Student: Which surface of the target, a tetrapyrrole methylase domain-containing protein from an unclassified Methanosarcina, does this minibinder cover?

The target sequence is: MVIFMGVKMLRRNTEELMKHGKDPKTPVAVIEKGTRPDQRVTVGTIADIADLAEERKVKAPAITVVGDVVRLHDILGEQLTGVEF

The starting binder is: PSEEMLRAFYRIAALLAREGVPFEMWMQDEEGKVLAAAPAKPPEGPDGPPEVEVLEVDDEESDEEANRRIAEFLARA

Tutor: It covers a largely hydrophobic strand, target A62 to V66, and the helices and tail around it. The binder pairs its first strand with that strand and sets a helix on either side. All structures and binding changes here are computed, and none is confirmed by measurement. The best design so far serves as our baseline.

Student: True or false: binder M25->Q strengthens predicted binding.

Tutor: False; it gets much weaker. In the binder's first strand, methionine rests against target V65, whereas the glutamine variant has no reliable placement. A polar amide probably suits this greasy spot poorly.

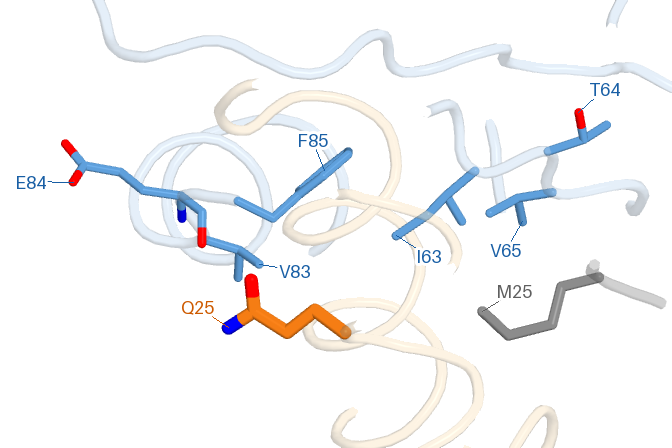
M25->Q, overlaid on the earlier pose near target I63, T64 and V65, with the old side chain gray, the new one orange and target residues blue. These views use one predicted model apiece and draw its polar contacts as dashes; a bond that most other predictions lack is treated as absent in the text.

Student: Is the predicted effect of E4->L with M25->A on affinity positive, negative or null?

Tutor: Negative. Binder E4, in the first helix, meets target F85, and binder M25 meets target V65. After both swaps the binder's position is uncertain, and neither can be blamed individually.

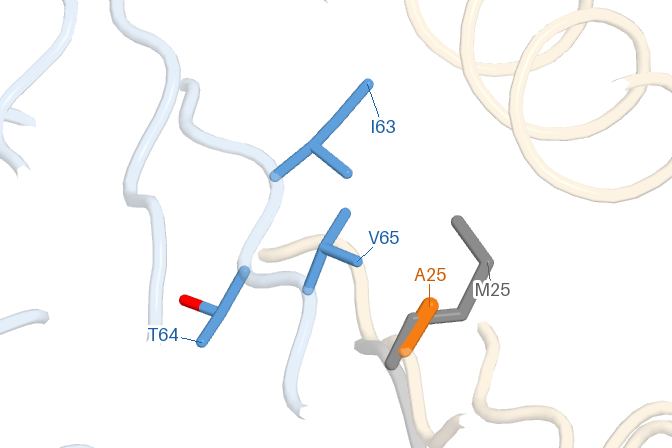
M25->A beside target I63, T64 and V65.

Student: What is the predicted verdict on W26->Y: tighter, looser or the same?

Tutor: Looser. This strand tryptophan lies against target M9, L10, N13, T64 and V66. Tyrosine keeps only the backbone hydrogen bond to target T64, and the binder shifts. Its smaller ring apparently cannot span the target's helix and strand.

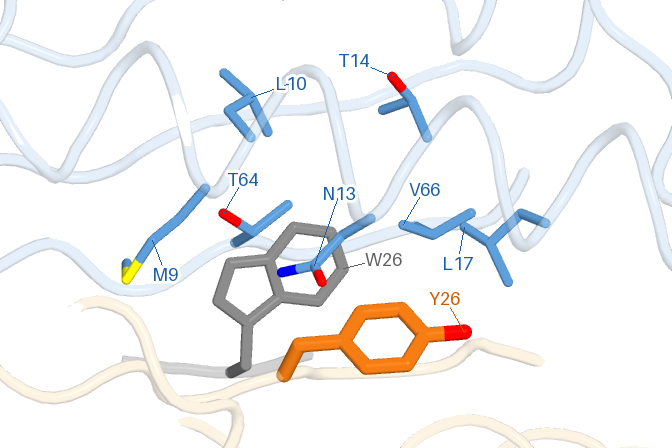
W26->Y among target M9, L10, N13, T64 and V66.

Student: Would R11->T with W26->T strengthen predicted binding?

Tutor: No, it weakens. Binder R11, in the first helix, originally touches target V83, but this variant finds no dependable pose. Losing the broad tryptophan ring is a plausible cause, though the swaps are not separated.

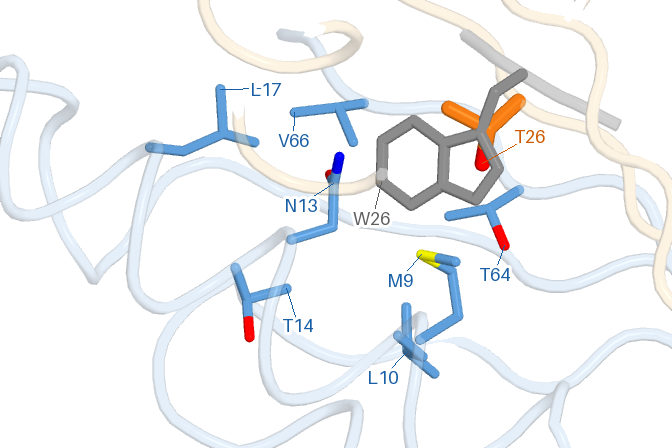
W26->T among target M9, L10, N13, T64 and V66.

Student: What effect is expected from I12->L with D63->E?

Tutor: A positive one, making this the baseline. In the first helix, isoleucine contacts target I63 and L80, while leucine only grazes those and target I31 and V65. In the second helix, aspartate has no steady partner, while the longer glutamate forms salt bridges with target K8 and R12. Binder R11 loses target V83. The bridges may help, but the credit belongs to the pair.

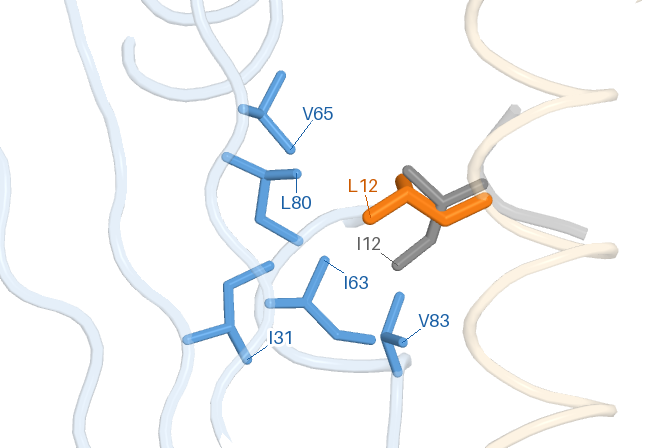
I12->L near target I31, I63, V65 and L80.

Student: Tighter, looser or the same in the model with E24->V?

Tutor: Tighter, so it joins the baseline. This strand position trades a salt bridge with target K22 for nonpolar contact with target L17 and V66, keeping its backbone bond to the latter. Binder L74 also gains target E16 and L17, although binder Q28 loses its backbone bond to target A62. Valine favors strands, and covering hydrophobic surface seems worth more here than pairing charges.

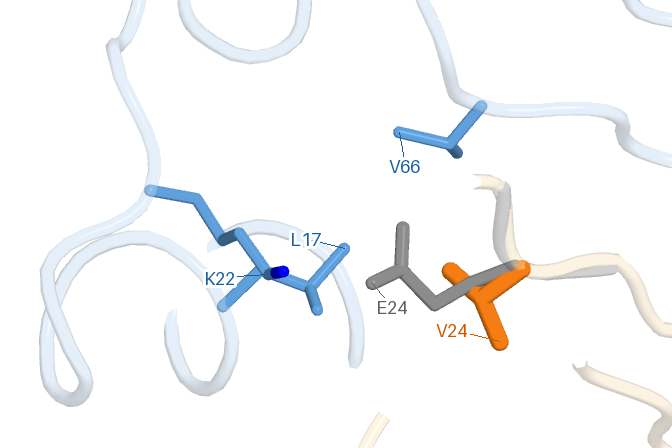
E24->V beside target L17, K22 and V66.

Student: True or false: E4->R improves computed binding.

Tutor: True, and it is carried forward. Binder E4 has no steady contact by now, whereas arginine lies against target F85, perhaps because its flat, positive end suits an aromatic ring. Binder L12 gains target V83 and the bond to target A62 returns, though binder E63 loses its bridge to target R12.

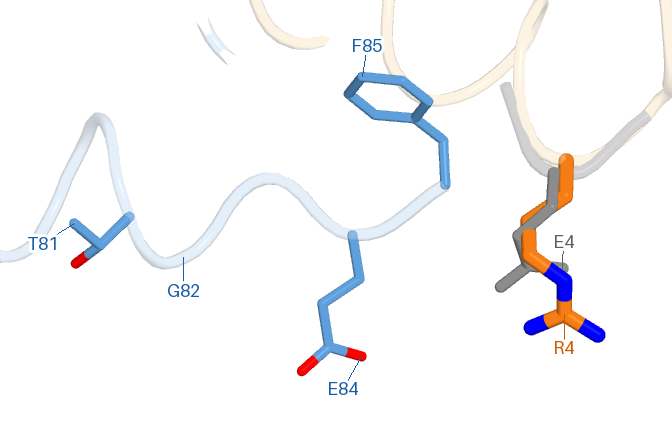
E4->R near target E84 and F85.

Student: Is E19->Y predicted to be positive, negative or null?

Tutor: Negative. In the first helix, glutamate touches target V69, and tyrosine adds target L72 and I75. However, binder L12 loses target V83, and binder Q28 its bond to target A62. The ring may gain local contact at the expense of the overall fit.

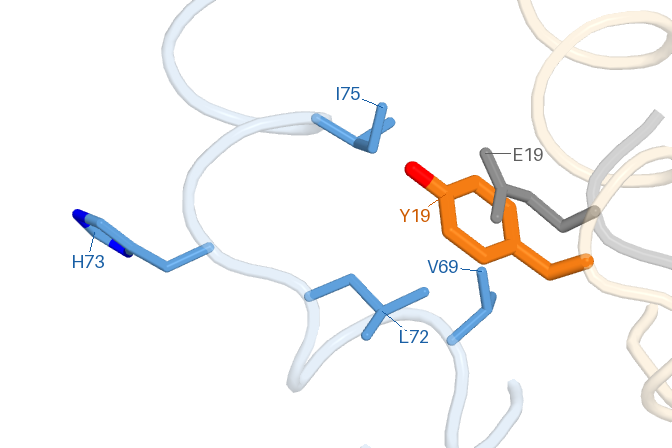
E19->Y near target V69, L72 and I75.

Student: And the modelled verdict on A71->I?

Tutor: Looser. Alanine in the second helix sits against target E16. Isoleucine also reaches target N13, but binder V24 and W26 lose target L17. The added bulk may prop the two proteins apart.

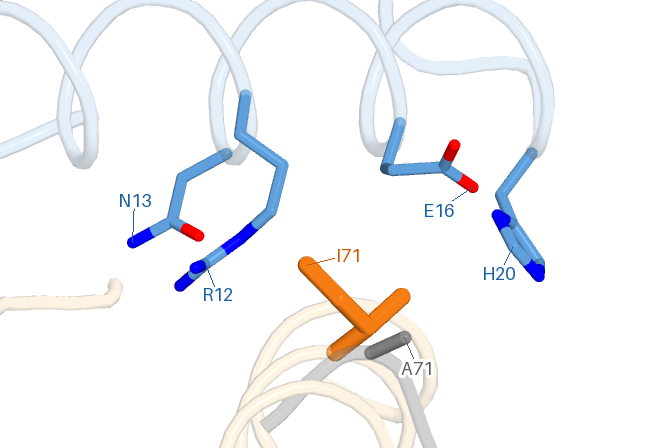
A71->I facing target R12, N13, E16 and H20.

Student: Does M25->A on its own strengthen predicted binding?

Tutor: No, binding gets weaker. Alanine still touches target V65, and binder V21 gains target L72, so the contacts alone don't explain it. A methyl group presumably buries less surface than methionine.

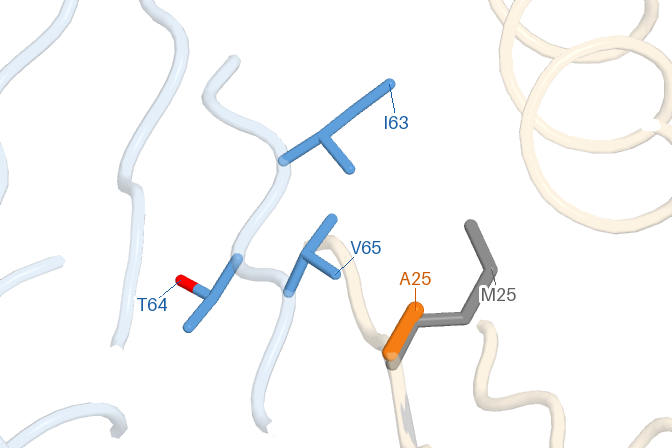
M25->A beside target I63, T64 and V65.

Student: Which way does M27->E move computed affinity?

Tutor: Sharply downward. Both side chains reach from the strand to target I63, but glutamate puts a charge against a hydrophobic partner, which is probably costly. The neighboring backbone bond to target A62 goes, as do binder M5's contact with target F85 and binder L12's with target V83.

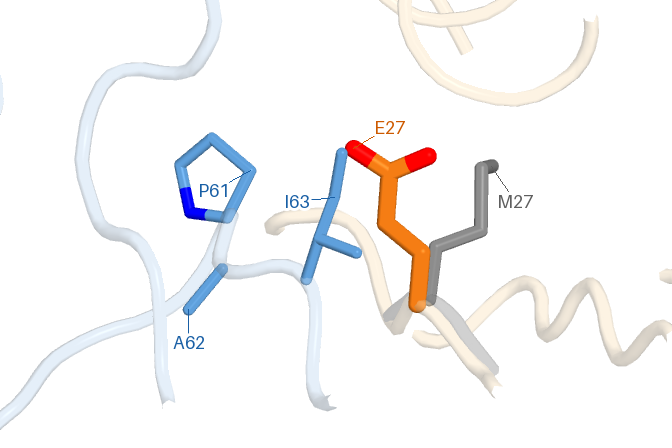
M27->E beside target P61, A62 and I63.

Student: Is E30->D expected to bind tighter, looser or the same?

Tutor: About the same, so the baseline stays. In the loop after the strand, glutamate leans on target P61, while the shorter aspartate just brushes target A60 and P61. Close contact there seems to contribute little.

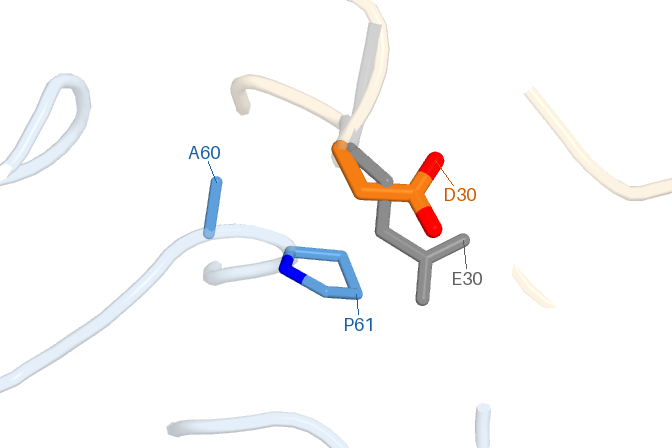
E30->D near target A60 and P61.

Student: True or false: V24->L with A71->I strengthens predicted binding.

Tutor: False; it weakens. Leucine keeps target L17 and the backbone bond but loses valine's side-chain contact with target V66. Isoleucine again adds target N13, while binder L74 loses target E16 and L17. Since A71->I is unfavorable alone, leucine's share is unclear.

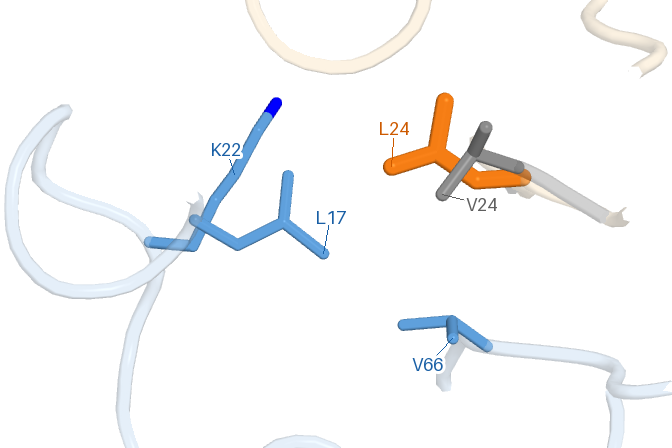
V24->L beside target L17, K22 and V66.

Student: Positive, negative or null for M25->H in the model?

Tutor: Strongly negative. Methionine's contact with target V65 gives way to a complex that cannot be placed with confidence. Alongside glutamine and alanine, this suggests the site needs both length and nonpolar character.

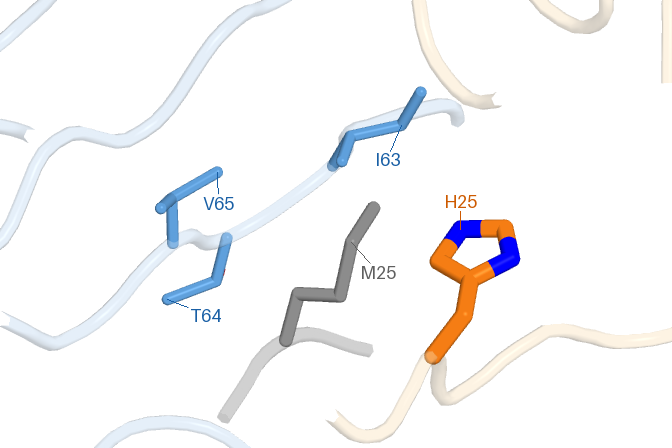
M25->H, overlaid on the earlier pose near target I63, T64 and V65.

Student: What verdict do the predictions give D29->Y?

Tutor: Much looser. At the strand's end, aspartate skims target M5, A60 and P61, and tyrosine skims only the proline. Binder E30 loses that proline, and the bond to target A62 disappears. Such light contacts hardly explain the drop, but aspartate may help shape the binder's turn.

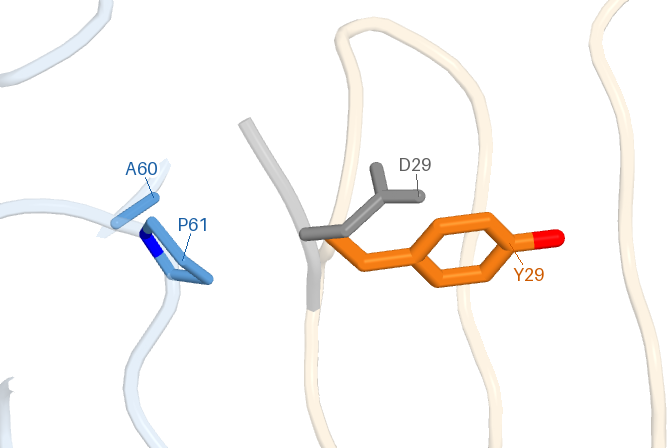
D29->Y near target A60 and P61.

Student: Do A8->I and E30->W together improve predicted binding?

Tutor: No, it becomes far weaker. In the first helix, alanine touches target F85, whereas isoleucine meets target T35 and I63. The loop tryptophan adds target A60 to target P61. Binder R4 ends up near the like-charged target R36, and the bond to target A62 is lost. Either enlargement could be upsetting the fit.

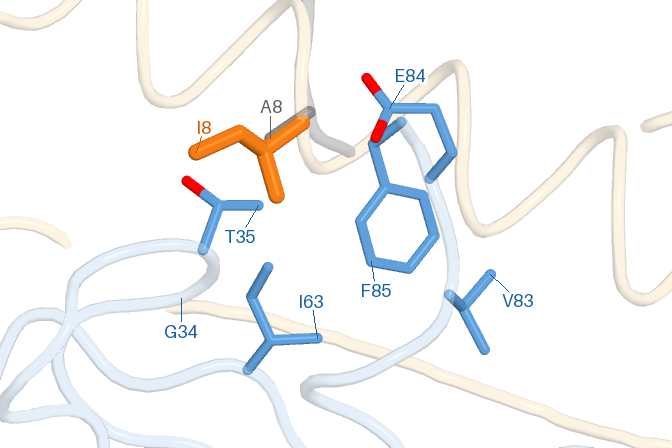
A8->I near target T35, I63, V83 and F85.

Student: What is the expected effect of L12->A?

Tutor: Negative. Leucine now contacts target V83, while alanine only just reaches target L80, and binder A8 loses target F85. A larger hydrophobic side chain probably helps hold the target's tail against this helix.

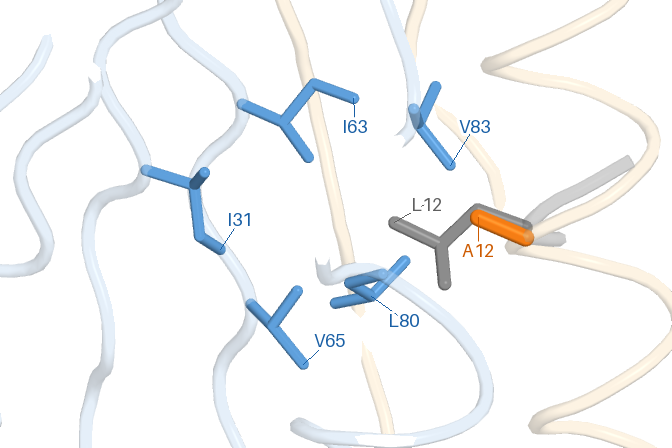
L12->A near target I63, V65, L80 and V83.

Student: Which design comes out best overall?

Tutor: The baseline carrying E4->R, I12->L, E24->V and D63->E, which is predicted to bind far better than the start, with a confidently modelled interface.

Its sequence is: PSERMLRAFYRLAALLAREGVPFVMWMQDEEGKVLAAAPAKPPEGPDGPPEVEVLEVDDEESEEEANRRIAEFLARA

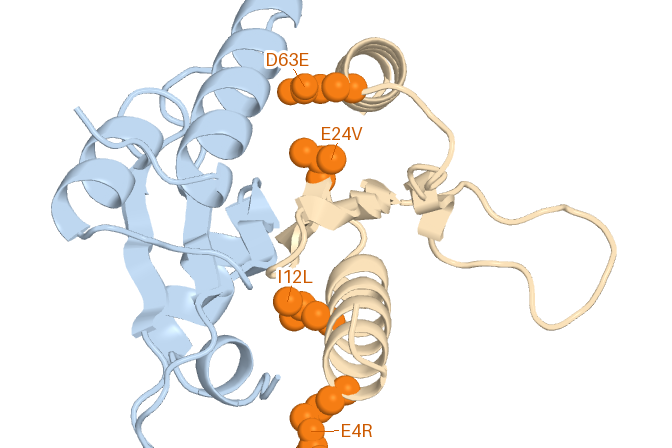
The final complex, with the target pale blue, the binder pale orange and the side chains changed from the start as orange spheres.

Student: So what does this target want from a binder?

Tutor: The predictions favor a strand whose backbone pairs with target V66, T64 and A62, through binder V24, W26 and Q28. Its side chains should be hydrophobic: compact valine at 24, broad tryptophan at 26, and long methionines at 25 and 27 over target V65 and I63.

In the binder's first helix, they favor arginine at 4 against target F85 and a sizeable aliphatic residue at 12 near target V83. Binder 71 does best small, 29 as aspartate, and 30 tolerates either acid. Glutamate at binder 63 is supported only together with leucine at 12.

They argue against polar or charged groups at binder 25 and 27, shrinking 12, 25 or 26, and adding bulk at 19, 29 or 71, or at 8 and 30 together. Extra local contact tends not to pay when the fit elsewhere suffers.